Interviewer: The target is an LpdD-like chaperone-like domain-containing protein from Candidatus Methanosuratincola, possibly just one domain of it. The binder is a nanobody, numbered sequentially along its chain.

Target: MGITASFGKGRYRIFAEAIQAGDGIIVYVGGGERPHIGGFSLSDPPASAVSFSIPLHKDFVVSHQVSEKVSRATGKRCLAVSGIHVENATKEEISMLVNNALACTDILIELMREAGLSSTASTSPTS

Starting nanobody: QVQLVESGGGPVEAGGSLRLSCAASGRTSSIYLTAWFRQAPGKEREFLSVLTRRGVLLSIADSVKGRFTMSRDPAKITVYLQMNGLKPEDTAVYYCAAAKSLFYSENYRESDFDDWGQGTQVTVSS

This is the structural model for those sequences.
């Protein structure tokens, strides 16, 4: 099973899950009123992320930031998938959802360190 | 099987302090999160705080923030709840709970935890 985090309340709640995929990481970040698959990004250090999105939403902006943040923190290839939707969201609501998604990502990074999934040299597990 | 035993409860005057302990035994390697909850008479269990195995505080309830401190013995899996500035409304049975998965939530619920202690009574007199 993966490591999970949630942040925010009600229609602004974001759920995130990180799963170890061999020597890489898959992260889903979804939420709002209608979680879905809206876009994805692949970060593969040292290369910059490559992003794709389904037309109509800018979900790839979130997945891009998520994949880069996780990949930078772990040193591993990261595929981030995002799907956050709130019907008729205002600019302010969109900003809140993005901030909650990034907060979830920071929390996942901390939890991945707790679980020994971070690849820093000083934290390389012997187990 | 994980077994949790709380201790350290009892009567205390308002403004006073208590330190609760939660000792774990059995398959303790399966514990990823340890939390404190409390339950006042006629109310649902209220989440208070949660630590990871390595002692990282993931959350503490606003109702006790600044007064309660959760910690653990680095050499043991025993966790503590230091309660300062106690008020009559802190009167409750205090429970230790453990989860077999590592997760973060802003709204930890009773159903998120797999193993529970029997509880220890804290009674704060005015």
């Amino acid at each position: 099973m993966g490591i999970t985090a949630s942040f925010g309340k009600g229609r602004y709640r974001i759920f995130a899950e990180a799963i170890q995929a061999g020597d890489g990481i898959i992260v889903y970040v979804g939420g709002g009123e209608r979680p879905h698959i809206g876009g994805f990004s692949l970060s593969d250090p040292p290369a910059s992320a490559v992003s794709f999105s389904i037309p109509l939403h800018k979900d790839f902006v979130v997945s891009h930031q998520v994949s880069e943040k996780v990949s930078r923190a772990t040193g591993k290839r990261c595929l981030a998938v995002s799907g956050i939707h709130v019907e008729n969201a205002t600019k302010e609501e969109i900003s809140m959802l993005v901030n909650n998604a990034l907060a979830c990502t920071d929390i996942l990074i901390e939890l991945m360190r707790e679980a020994g999934l971070s690849s820093t040299a000083s934290t390389s597990p012997t187990s | 099987q994980v077994q949790l035993v709380e201790s350290g409860g009892g009567p205390v005057e308002a403004g006073g302090s208590l330190r609760l302990s939660c000792a774990a035994s059995g398959r303790t390697s399966s514990i990823y999160l340890t939390a404190w909850f409390r339950q006042a008479p006629g109310k649902e269990r209220e989440f208070l705080s949660v630590l990871t195995r390595r002692g990282v505080l993931l959350s503490i309830a606003d109702s006790v923030k600044g007064r309660f401190t959760m910690s653990r013995d680095p050499a043991k899996i025993t966790v503590y709840l230091q309660m300062n500035g106690l008020k009559p409304e802190d009167t409750a049975v205090y429970y230790c709970a453990a989860a077999k998965s590592l997760f973060y939530s802003e709204n930890y619920r009773e159903s998120d935890f797999d193993d529970w202690g029997q509880g220890t009574q804290v009674t704060v007199s005015s």

Where is the site?

Designer: It spans a strand near the target's N-terminus and a helix near its C-terminus. The nanobody's CDR3 loop runs along target Thr4 to Gly8, while CDR2 meets the helix around target Leu111 and Glu114. All structures and shifts in binding here are computed, with no measurement to confirm them.

Interviewer: Each design builds on the best so far, the baseline. Is binding enhanced by changing the nanobody's valine 56 to lysine and phenylalanine 103 to glutamine?

Designer: Yes, predicted binding is enhanced, and this becomes the baseline. In CDR2, Val56 only grazes target Glu114, whereas Lys56 lies against target Glu110, plausibly suiting that acidic surface. In CDR3, Gln103 loosens the contact with target Thr4, while neighbouring Leu102 gains one with target Ile3. Neither change can be credited alone.

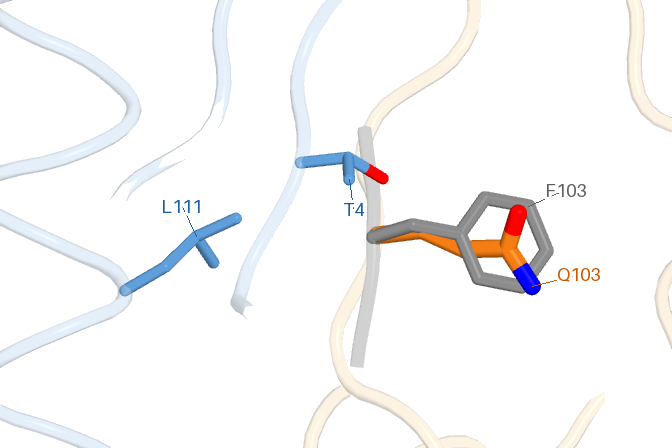
Phenylalanine 103 to glutamine, with the old side chain gray, the new one orange, and target Thr4 and Leu111 blue. Here and below, any dashes link polar atoms that lie close in one sampled model; the text counts only contacts that most of the models share.

Interviewer: Tyrosine 32 to glutamine with alanine 99 to serine: good idea or bad?

Designer: Good idea: computed affinity rises, and both join the baseline. These positions, in CDR1 and CDR3 respectively, have no lasting target contact before or after, so contacts don't explain the gain.

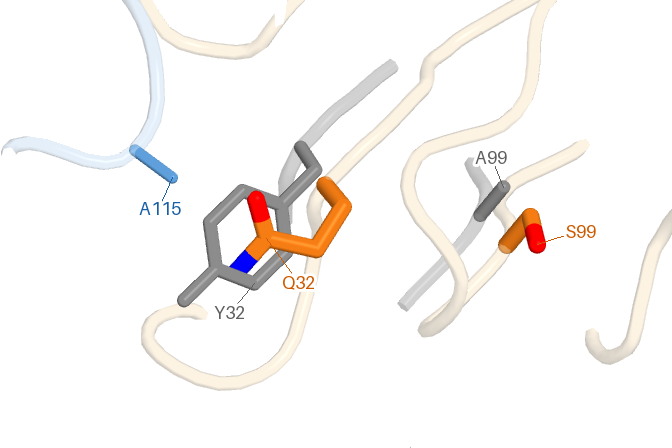
Tyrosine 32 to glutamine and alanine 99 to serine, with target Ala115.

Interviewer: Is tyrosine 104 to aspartate with glutamate 106 to proline better, worse or the same?

Designer: Far worse, by prediction, with no reliable bound arrangement. In CDR3, Tyr104 pairs its backbone with target Thr4 and Ser6 and rests on target Ala5 and Ile107. The binder's Glu106 lies against target Phe7 and hydrogen-bonds to the backbone of target Gly8. Aspartate probably suits the greasy patch poorly, and proline may distort the loop.

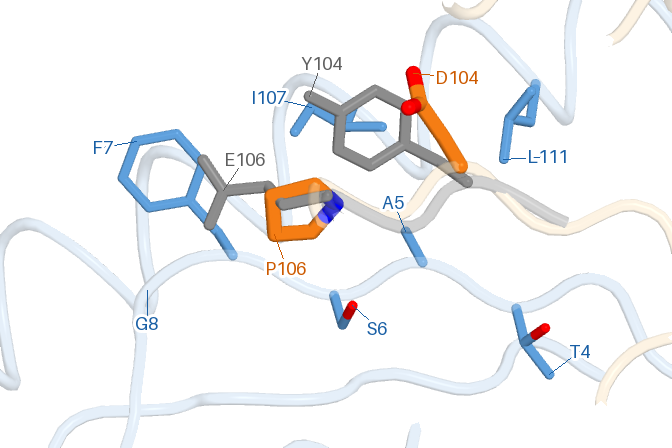
Tyrosine 104 to aspartate and glutamate 106 to proline, with target Thr4 to Gly8 and Ile107.

Interviewer: Does arginine 54 to histidine with tyrosine 104 to alanine enhance binding?

Designer: No, predicted binding is greatly diminished, and no convincing complex emerges. Arg54 in CDR2 leans on target Glu114 and hydrogen-bonds to its backbone. Histidine may lack the reach, while alanine removes the ring covering target Ala5 and Ile107.

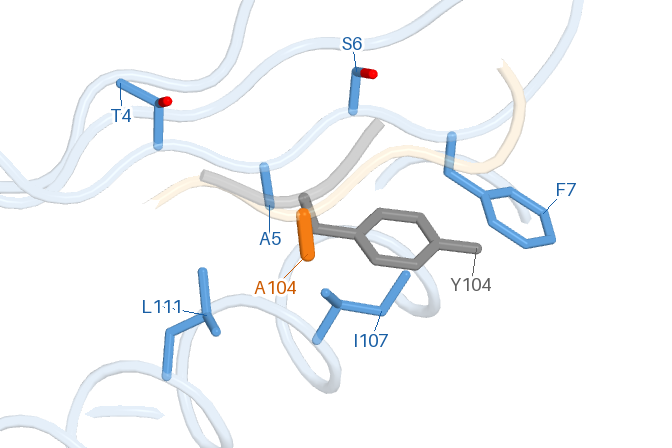
Tyrosine 104 to alanine, with target Thr4 to Phe7, Ile107 and Leu111.

Interviewer: Arginine 54 to lysine with leucine 58 to glutamine: good idea or bad?

Designer: Bad idea; modelled binding drops steeply, leaving the placement uncertain. Lysine keeps the charge but may not reproduce arginine's hold on target Glu114. Glutamine puts a polar group where CDR2's Leu58 meets target Leu111. Either could be responsible.

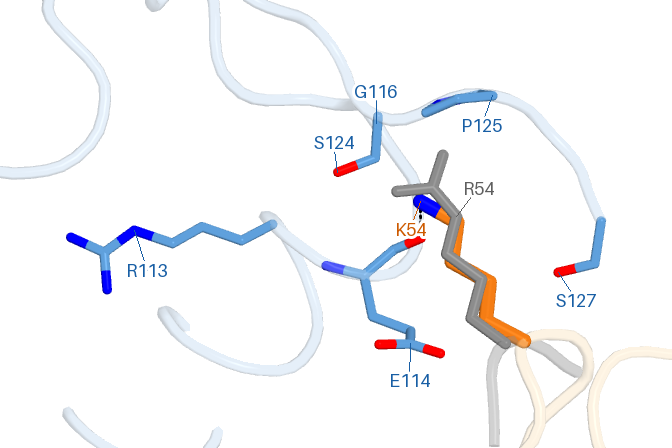
Arginine 54 to lysine, with target residues including Arg113, Glu114 and Gly116.

Interviewer: Is serine 101 to lysine better, worse or the same as the baseline?

Designer: About the same in the prediction, so the baseline stays. Ser101 in CDR3 only brushes target Met1, and lysine finds no stable partner.

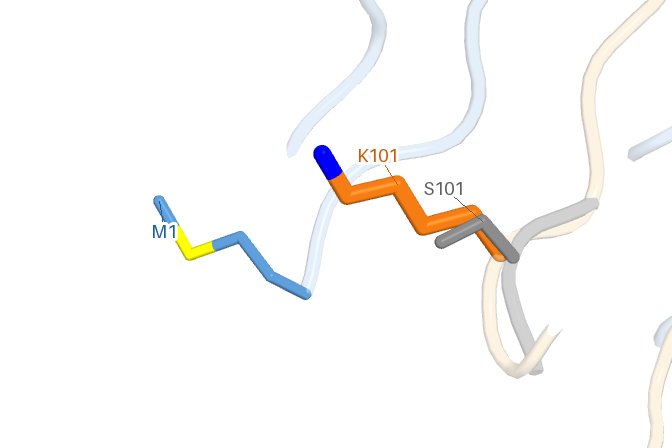
Serine 101 to lysine, with target Met1.

Interviewer: Is binding enhanced by tyrosine 104 to histidine with glutamate 106 to aspartate?

Designer: No, it is predicted to be much diminished. His104 keeps tyrosine's contacts and even adds a hydrogen bond to the backbone of target Ser6. The shorter Asp106 still bonds to target Gly8 but loses target Phe7. That loss, or histidine's more polar ring, may account for the drop.

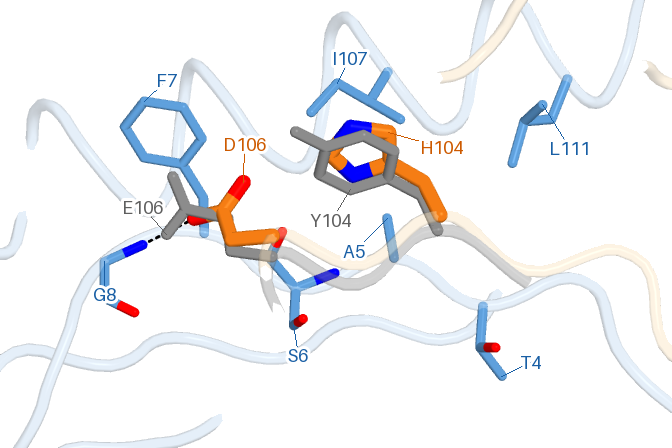
Tyrosine 104 to histidine and glutamate 106 to aspartate, with target Thr4 to Gly8 and Ile107.

Interviewer: Arginine 54 to lysine with tyrosine 104 to leucine: good idea or bad?

Designer: Bad idea; expected affinity falls sharply, with no dependable docking. Leucine is hydrophobic but may not replace a flat ring against target Ala5 and Ile107. The side chain facing target Glu114 also changes, so the cause is unresolved.

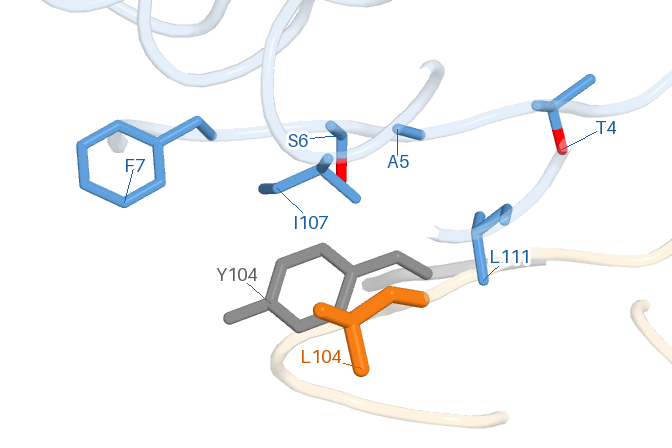
Tyrosine 104 to leucine, with target Thr4 to Phe7, Ile107 and Leu111.

Interviewer: Is tyrosine 104 to phenylalanine better, worse or the same?

Designer: About the same, as computed, and tyrosine stays. Phe104 preserves the backbone pairing and the fit against target Ala5 and Ile107, suggesting that the hydroxyl contributes little.

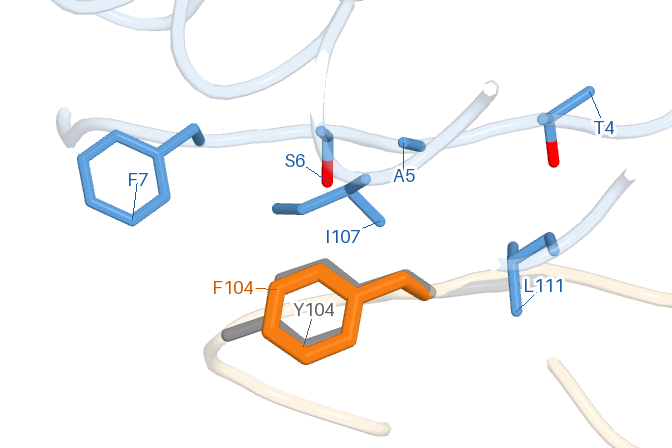
Tyrosine 104 to phenylalanine, with target Thr4 to Phe7, Ile107 and Leu111.

Interviewer: Does leucine 102 to aspartate with tyrosine 104 to leucine enhance binding?

Designer: No, predicted binding is severely diminished, with no trustworthy placement. The baseline's Leu102 nestles against target Ile3 and Leu111 and pairs its backbone with target Thr4. Burying a charge there is probably costly, though the ring at binder position 104 disappears too.

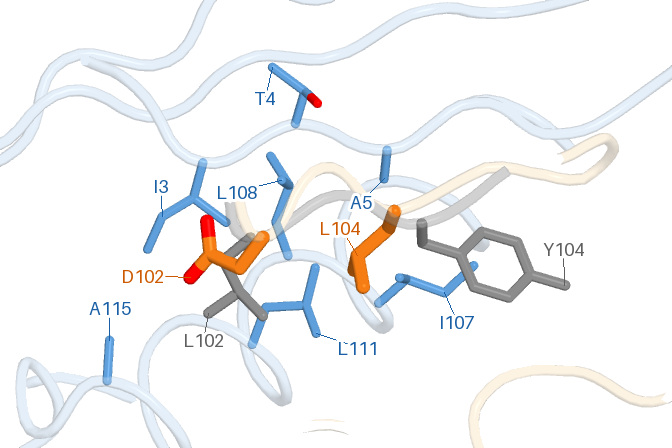
Leucine 102 to aspartate and tyrosine 104 to leucine, overlaid on the baseline's pose, with target Ile3, Ala5, Ile107 and Leu111.

Interviewer: Leucine 102 to phenylalanine with tyrosine 104 to glutamate: good idea or bad?

Designer: Bad idea; computed binding drops heavily, and the complex is poorly defined. Phenylalanine might crowd target Ile3 and Leu111, while glutamate would bring charge to nonpolar target Ala5 and Ile107. Their effects can't be separated.

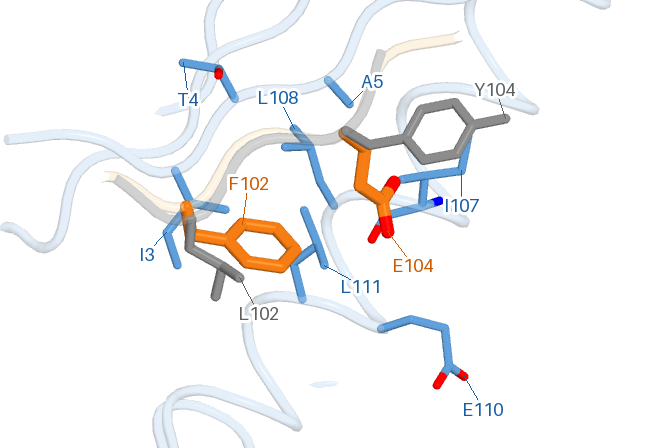
Leucine 102 to phenylalanine and tyrosine 104 to glutamate, overlaid on the baseline's pose, with target Ile3, Ala5, Ile107 and Leu111.

Interviewer: Is serine 101 to lysine with tyrosine 104 to leucine better, worse or the same?

Designer: Far worse in the prediction, without a credible bound structure. Since Lys101 alone makes little difference, Leu104 is the likely cause. The surface at target Ala5 and Ile107 seems to need a ring's shape as well as hydrophobicity.

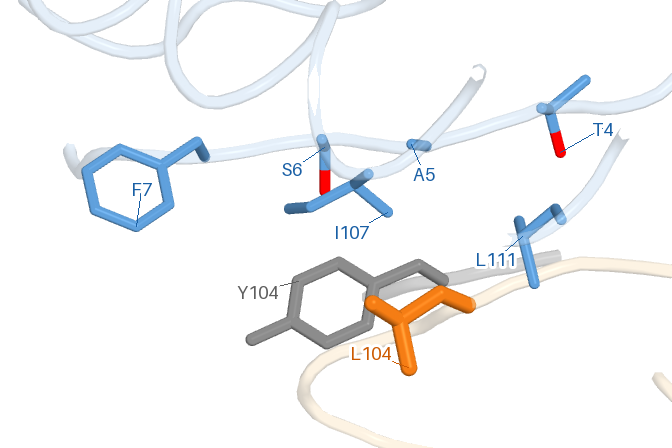
Tyrosine 104 to leucine, with target Thr4 to Phe7, Ile107 and Leu111.

Interviewer: Is binding enhanced by serine 105 to threonine?

Designer: Yes, modelled binding is enhanced, and the change enters the baseline. Ser105 in CDR3 scarcely reaches target Ser6, whereas Thr105 hydrogen-bonds to it. Threonine's branched side chain favors an extended backbone and may hold the hydroxyl in place.

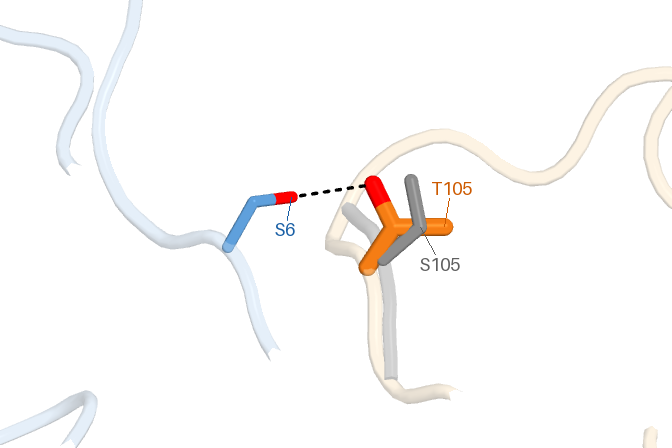
Serine 105 to threonine, with target Ser6.

Interviewer: Threonine 34 to serine: good idea or bad?

Designer: Neither, really. Predicted binding holds steady, and threonine stays. Neither side chain at this CDR1 position consistently touches the target.

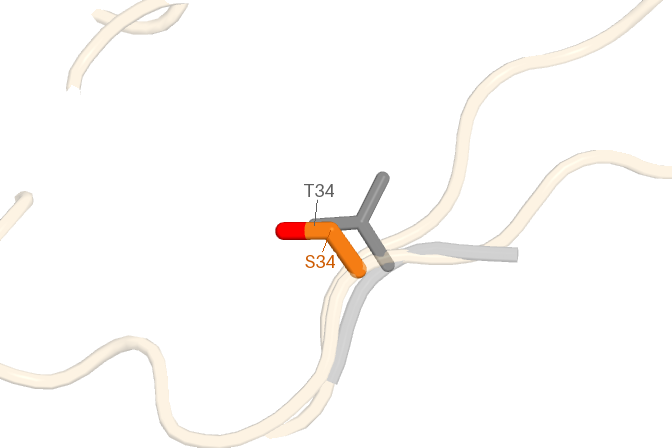
Threonine 34 to serine, with no target residue close enough to draw.

Interviewer: Is tyrosine 104 to tryptophan better, worse or the same?

Designer: Worse, by prediction. Trp104 keeps the backbone pairing and its contact with target Ile107, but trades target Ala5 for Phe7. The larger ring probably can't settle where tyrosine does.

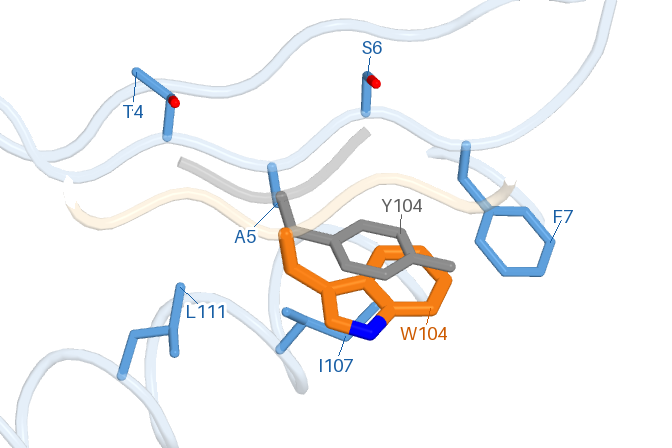
Tyrosine 104 to tryptophan, with target Thr4 to Phe7, Ile107 and Leu111.

Interviewer: Does lysine 100 to histidine with serine 101 to lysine enhance binding?

Designer: No, expected binding is essentially unaltered, so neither is kept. Both CDR3 positions lack persistent target contacts before and after.

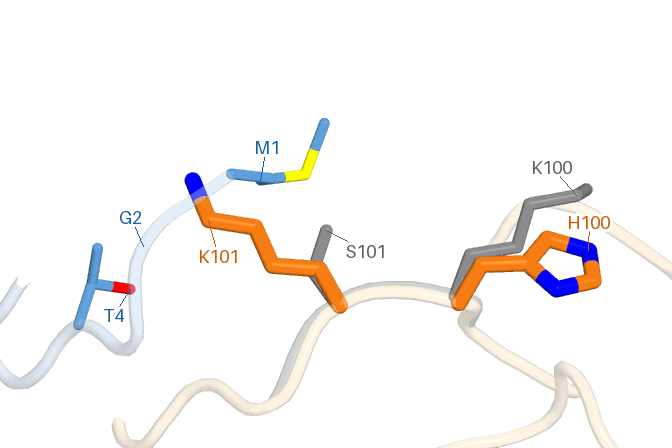
Lysine 100 to histidine and serine 101 to lysine, with target Met1, Gly2 and Thr4.

Interviewer: Which design is best overall?

Designer: The one carrying Gln32, Lys56, Ser99, Gln103 and Thr105. Its predicted binding is far better than the starting nanobody's, with moderate confidence in the interface.

Its sequence: QVQLVESGGGPVEAGGSLRLSCAASGRTSSIQLTAWFRQAPGKEREFLSVLTRRGKLLSIADSVKGRFTMSRDPAKITVYLQMNGLKPEDTAVYYCAASKSLQYTENYRESDFDDWGQGTQVTVSS

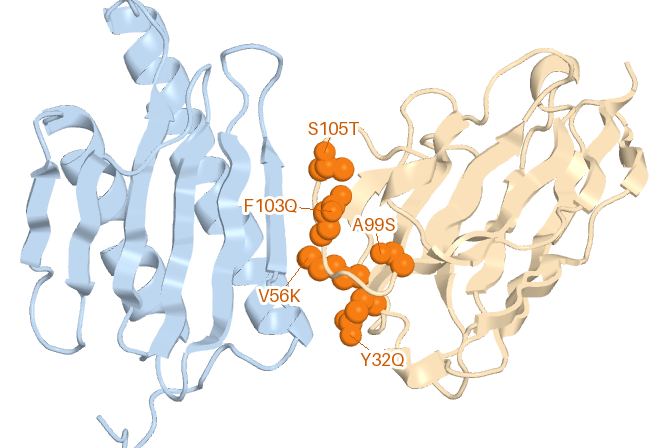
The final complex, with the target pale blue, the binder pale orange, and side chains that differ from the start as orange spheres.

Interviewer: What does this target want from a binder?

Designer: Along the strand, the predictions favor backbone pairing with target Thr4 and Ser6 through binder positions 102 and 104. They favor tyrosine or phenylalanine at 104, over target Ala5 and Ile107, and threonine at 105, bonding to target Ser6. The best design also keeps Leu102 against target Ile3 and Leu111, and Glu106 reaching target Phe7 and Gly8.

On the helix, the favored CDR2 sets Leu58 against target Leu111, places Thr52 and Arg54 at target Glu114, and forms a salt bridge from Lys56 to target Glu110.

The predictions argue against tryptophan at binder position 104, and probably leucine. Small, acidic or histidine replacements there also fare badly, as do the replacements at binder positions 54, 58, 102 and 106, but all occur in paired changes, so their individual costs remain uncertain.